Mutating a nanobody against the tail terminator

The target was the tail terminator: MSSTFTAGMAFKKALFEAIKAIMAEIADTENVLVAPGMPGSFQPDEIIAVTALEVQQDFATMGNLRTREETLTVTVVFSCLIGGDETQELPAQERAFELLGRVERHVRMVDTTLGGVVRQCLLTGVQTDGQTPEEYLQAGRGVDVTATFTAQNRVRG

The starting nanobody, numbered sequentially rather than by an antibody scheme, was: QVQLVESGGGLVQAGGSLRLSCAASGFTGEILLVAWYRQAPGKEREWVAAILAKNDYTRYADSVKGRFTISRDNAKNTVYLQMNSLKPEDTAVYYCNVQEEISVDSMGEYWGQGTQVTVSA

In silico complex, binder last:
Amino acid sequence: MSSTFTAGMAFKKALFEAIKAIMAEIADTENVLVAPGMPGSFQPDEIIAVTALEVQQDFATMGNLRTREETLTVTVVFSCLIGGDETQELPAQERAFELLGRVERHVRMVDTTLGGVVRQCLLTGVQTDGQTPEEYLQAGRGVDVTATFTAQNRVRG
Amino acid sequence: QVQLVESGGGLVQAGGSLRLSCAASGFTGEILLVAWYRQAPGKEREWVAAILAKNDYTRYADSVKGRFTISRDNAKNTVYLQMNSLKPEDTAVYYCNVQEEISVDSMGEYWGQGTQVTVSA
């Protein structure tokens, strides 16, 4: 039974399943780990972590008070680790952006409603420090690229 | 309840072989990956090998490549670490680690109690 309170978890689940399907489509990405959070003790070579969900609902300003507009935001971290020295930081960042690009292209060009779960889903932000986090350095060079996917939805009472 | 039971450790001479097992049970979600770690006395725990549950893709630490092989048997729900050409430097407690996708919003991480491997010169 779907919640009438928010589509937030449905959005996160739909995005998570879409990313898993996208990565499984071709051999180049079939080994990417897609997970609901960063693994605790192990840093895989390539991971896409679907993490934070934020739900923002707006008061009805005119008309039907049982209807609310909501903005749903999911944070997705693209992390790629390449063995070697600092010369691998740019290649690691490029790989992370490549994976992000495949997801973004799918959302923009193939299924902007994620199978009708939301009215529209778009990439709205990308952030990276451009350098390897300290905890990765003994394994190589890896750059975390944090993406924000935002969806609009309407909730009726 | 999730349980990881490690076995196969022991004392072996340099150049010898051992096969470690990690038997896993009690998971409610999907296993994402299984890894082996080791910790020598006075040292920090280090990653040794990993296998992705989805397609059995394997990774190894440089120090064990070519000597260790991780594999699994789905019928027995068991992951193995075959350790060949053992060196005194491989002496450590070996731990099995499992990462589980419980739900779209929840992961589990589990550790075994460890099994001692001692390699004599």

All structures and binding effects described here were predicted by computation, not measured in experiments.

L32F, S106F and M107S together likely disfavored complex formation by a large margin. In the starting design, which served as the reference, binder L32 rested against target L33, S106 grazed target P36, and M107 lay along target A35, P36 and G37. The variant could not be placed reliably on the target. Serine may have been too small and polar to cover that nonpolar stretch, but the three effects could not be separated, and none of the mutations was kept.

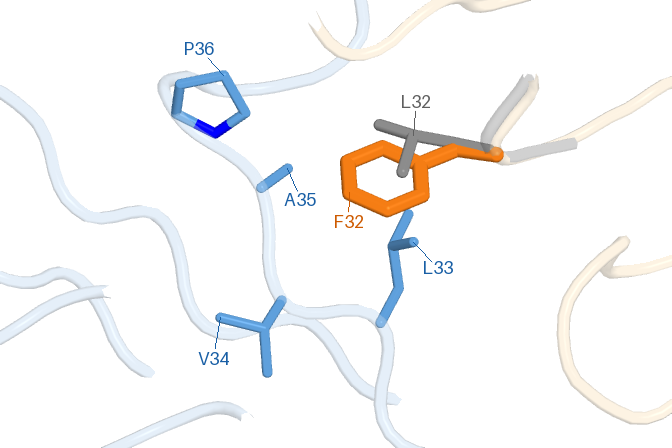
L32F overlaid on the reference pose, with the old side chain gray, the new one orange, and target L33, V34, A35 and P36 blue. In every panel, a dashed line is a polar contact in that particular model; the description keeps to bonds found in a majority of the models.

For L33P with R59H, the predicted call was much worse, so the reference stood. Binder L33 in CDR1 had touched target F42, and R59 in CDR2 had formed a salt bridge with target D45. No dependable binding mode emerged. Histidine, shorter and mostly neutral, would struggle to replace that bridge, and proline could have distorted the backbone.

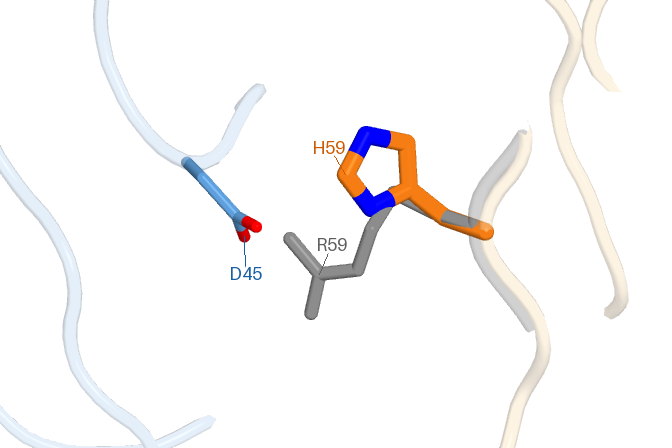
R59H overlaid on the reference pose, beside target D45.

L52K, A53I and M107L were a probable large improvement on this target and became the reference. Binder L52 had simply leaned on target N31, whereas lysine hydrogen-bonded to that residue's backbone and paired with target D45. Leucine at 107 kept target P36 and G37 and exchanged A35 for P39. Position 53 made no lasting contact before or after. Elsewhere, binder W47 shifted from target F42 to Q43 and P44, R59 gained a hydrogen bond to the target P44 backbone, and binder L33 lost target F42. The added charge pair was a plausible contributor, though this variant isolated no single mutation.

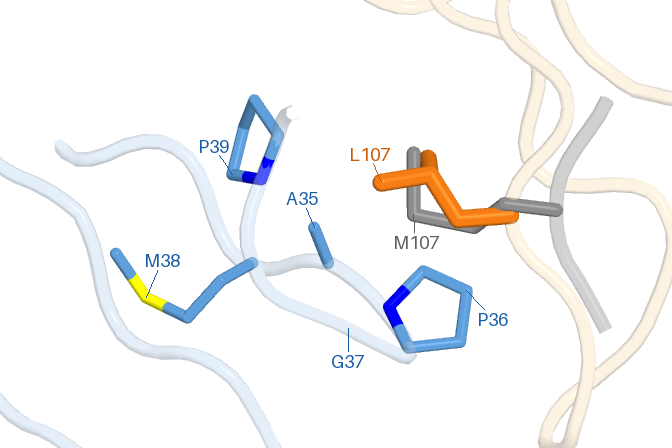
M107L beside target A35 through P39.

With Q99L on the binder, predicted affinity increased relative to the reference, and the mutation was carried forward. Both side chains at this CDR3 position lay against target P39, but leucine presumably suited the nonpolar proline ring better than an amide did. New hydrogen bonds also joined binder Y37 to target Q43 and binder E109 to the target G40 backbone.

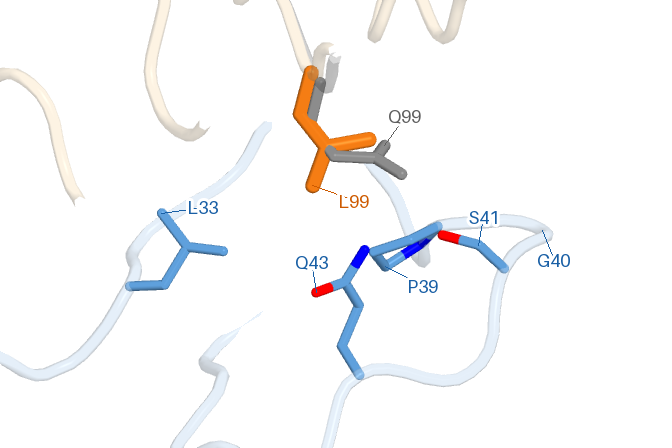
Q99L among target L33, P39, G40, S41 and Q43.

Modeling suggested that N97K with L107K greatly loosened binding versus the reference, and both were dropped. Binder N97 had hydrogen-bonded to target Q43, and L107 had covered target P36, G37 and P39. The variant's placement was uncertain, but that patch offered no charge to compensate a buried lysine.

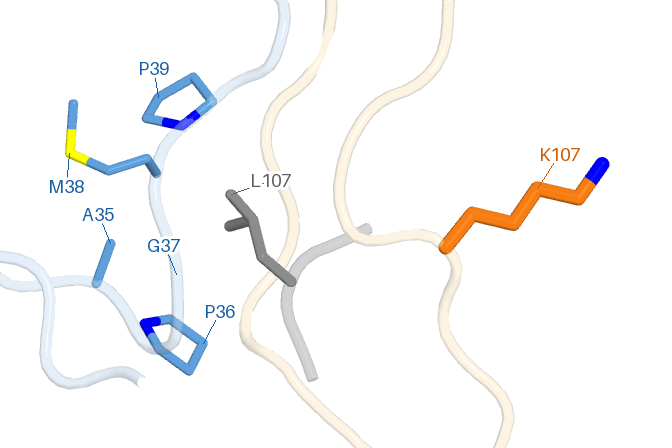
L107K overlaid on the reference pose, beside target A35 through P39.

L99T with D105G likely disfavored complex formation strongly, leaving the reference unchanged. Binder L99 had covered target P39, while D105 had touched target M9 and formed a salt bridge with K12. The new contacts could not be trusted, but both replacements were smaller and may have weakened two parts of the interface at once.

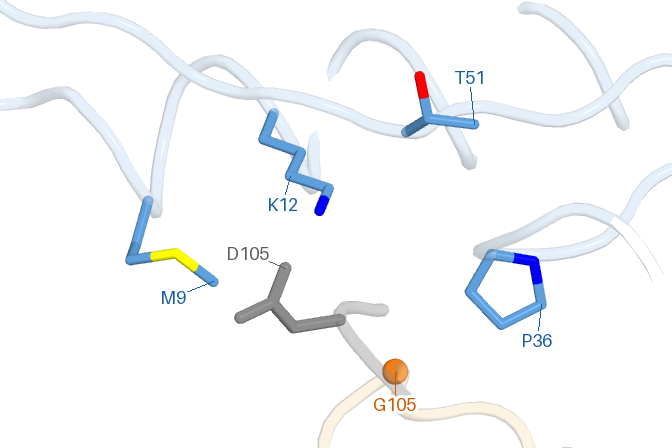
D105G near target M9, K12 and P36.

For K52N, the predicted call was worse, so lysine stayed. Asparagine only brushed target N31, losing both the backbone hydrogen bond and the salt bridge to target D45. This single mutation supported the idea that lysine's reach and positive charge mattered here.

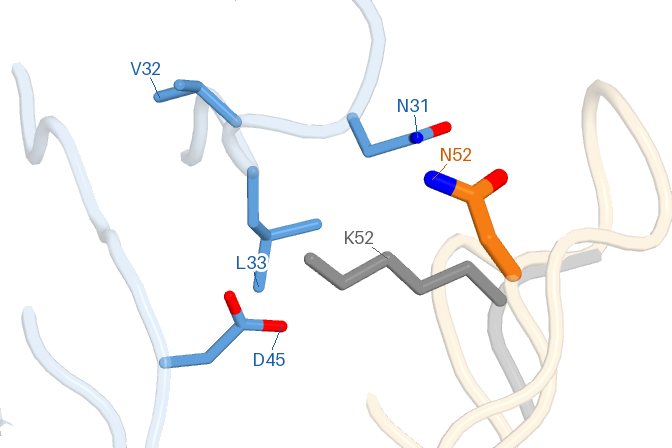
K52N near target N31, V32, L33 and D45.

L32T, K52Y and L107M were a probable severe impairment on this target and were discarded. Binder L32 had contacted target L33 and A35, K52 had engaged target N31 and D45, and L107 had covered the target's proline-rich stretch. No credible arrangement was found. Methionine at 107 had been compatible with the starting complex, so losing the lysine or shrinking L32 seemed the likelier cause.

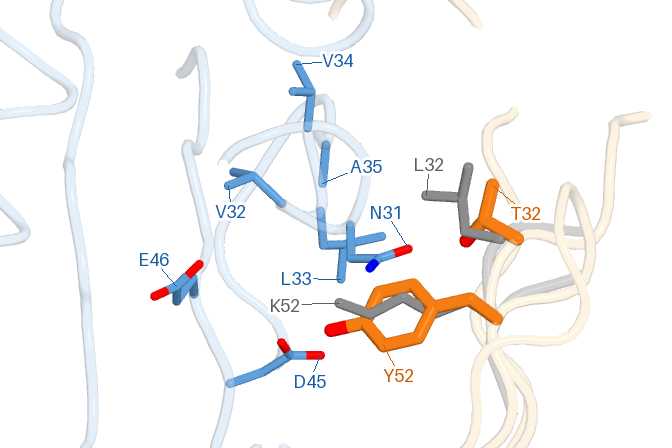
K52Y and L32T overlaid on the reference pose, near target N31, L33, A35 and D45.

With D105Y on the binder, predicted affinity roughly matched the reference, and aspartate was retained. Tyrosine gave up the salt bridge to target K12, but lay against target M9, K12 and K13 and hydrogen-bonded to the M9 backbone. Neighboring binder V104 lost its contact with target K12. The gains and losses apparently balanced.

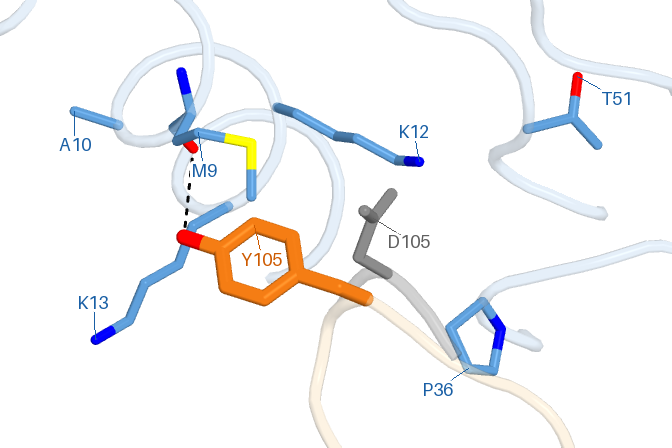
D105Y near target M9, A10, K12 and K13.

Modeling suggested that L99Y, E101G and E109L sharply loosened binding versus the reference, so none was adopted. Besides the contact of L99 with target P39, the reference had E101 resting on target F16 and P36 and pairing with K20, and E109 hydrogen-bonding to target G40 and S41. The variant had no reliable docked position. Neither glycine nor leucine could supply those polar side-chain interactions, and tyrosine may have crowded position 99.

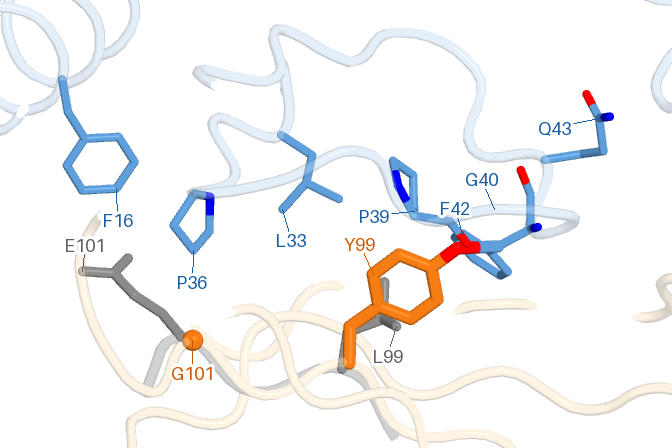
L99Y and E101G near target F16, P36, P39 and G40.

S106P likely disfavored complex formation heavily and was rejected. Serine had only skimmed target P36, and the variant could not be positioned with confidence, so contacts did not explain the result. Proline restricts the backbone and removes its amide hydrogen, which may have disrupted the shape of CDR3.

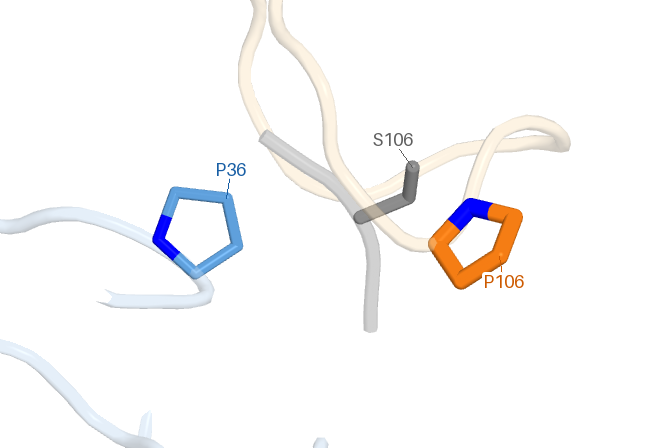
S106P beside target P36.

For V104F with S106F, the predicted call was better, and the pair joined the reference. Binder V104 had contacted target K12, K13 and F16. Phenylalanine kept these and reached M9 on the same helical face, while binder D105 added packing against target K12. F106, like the serine, hardly met target P36. The contacts pointed toward position 104, although a contribution from 106 could not be excluded.

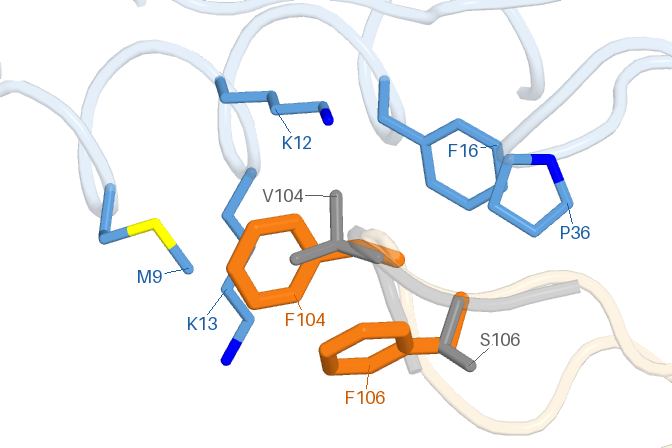
V104F and S106F near target M9, K12, K13, F16 and P36.

F104V, L107K and E109L were a probable major impairment on this target, and the reference held. The complex was too uncertain to interpret. Binder F104 had spanned the target helix, L107 had covered target P36, G37 and P39, and E109 had hydrogen-bonded to target G40 and S41. A smaller side chain, a misplaced charge and lost hydrogen bonds could each have contributed.

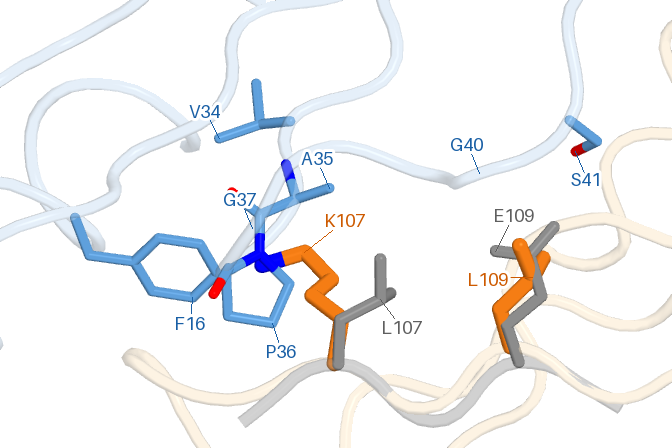
E109L and L107K overlaid on the reference pose, near target P36, G37, G40 and S41.

With F104L on the binder, predicted affinity decreased relative to the reference, so phenylalanine stayed. Leucine still touched target K13 and F16 but no longer M9 or K12, and binder D105 lost its packing against target K12. Being hydrophobic was apparently not enough, as the broader ring covered more of the helix.

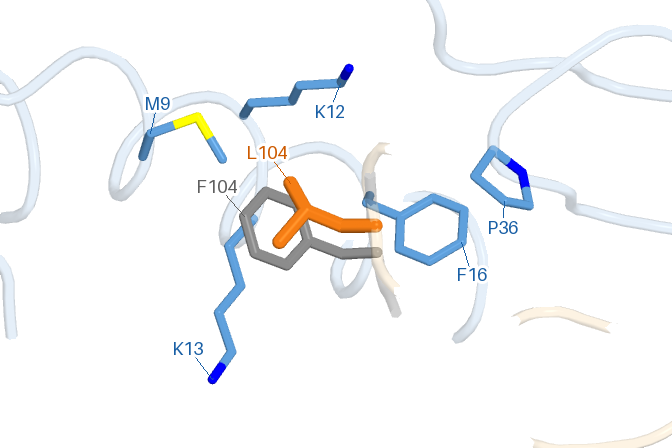
F104L near target M9, K12, K13 and F16.

The modeled complex suggested that F104V with L107M loosened binding versus the reference, and neither was kept. Valine lost target M9, and binder D105 again lost its packing against target K12. Methionine retained target P36, G37 and P39 and added M38. Reduced helix coverage would fit the F104L result, though the methionine's own effect was not isolated.

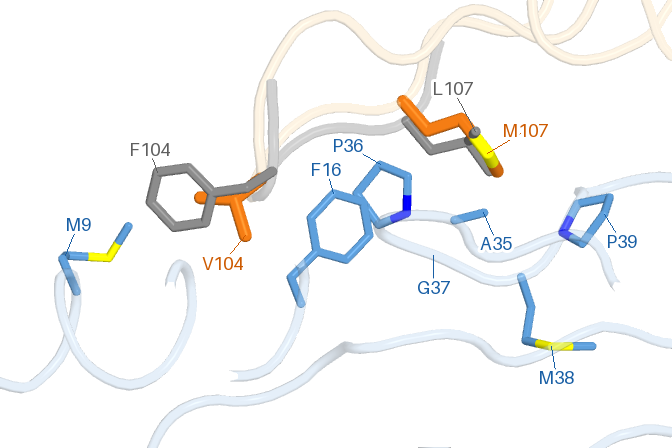
F104V and L107M near target M9, F16 and A35 through P39.

The best design overall carried L52K, A53I, Q99L, V104F, S106F and M107L. It had a confidently modeled interface and was predicted to bind far better than the start. Its sequence was: QVQLVESGGGLVQAGGSLRLSCAASGFTGEILLVAWYRQAPGKEREWVAAIKIKNDYTRYADSVKGRFTISRDNAKNTVYLQMNSLKPEDTAVYYCNVLEEISFDFLGEYWGQGTQVTVSA

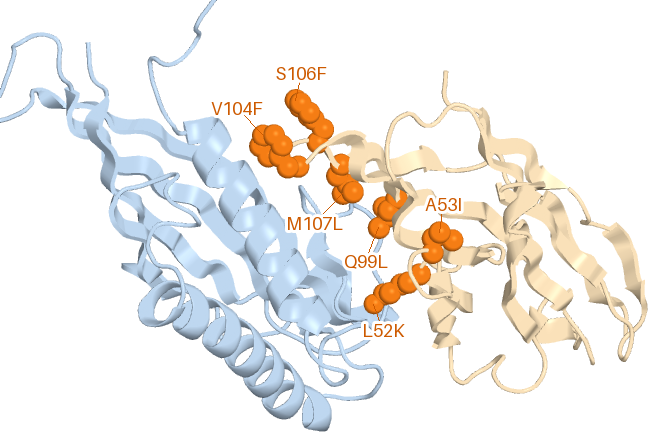
The whole final complex, with the target pale blue, the binder pale orange and the mutated side chains as orange spheres.

Taken together, the predictions favored a binder with a broad aromatic residue at 104 against target M9, K12, K13 and F16, and nonpolar side chains such as leucine at 99 and 107 over the target's P36 to P39 stretch. They also favored a long, positive side chain at 52, joining binder R59 at target D45. Single mutations supported the choices at 52, 99 and 104 most directly, while position 105 accepted either aspartate or tyrosine.

Binder E101 paired with target K20, E109 bonded to target G40 and S41, and framework Y37 and W47 along target S41 to P44 appeared worth preserving, although none was tested alone. The predictions argued against proline at 106, asparagine at 52 and smaller side chains at 104. Less certainly, because these came only in combinations, they also argued against lysine at 107 and against removing the glutamates at 101 and 109.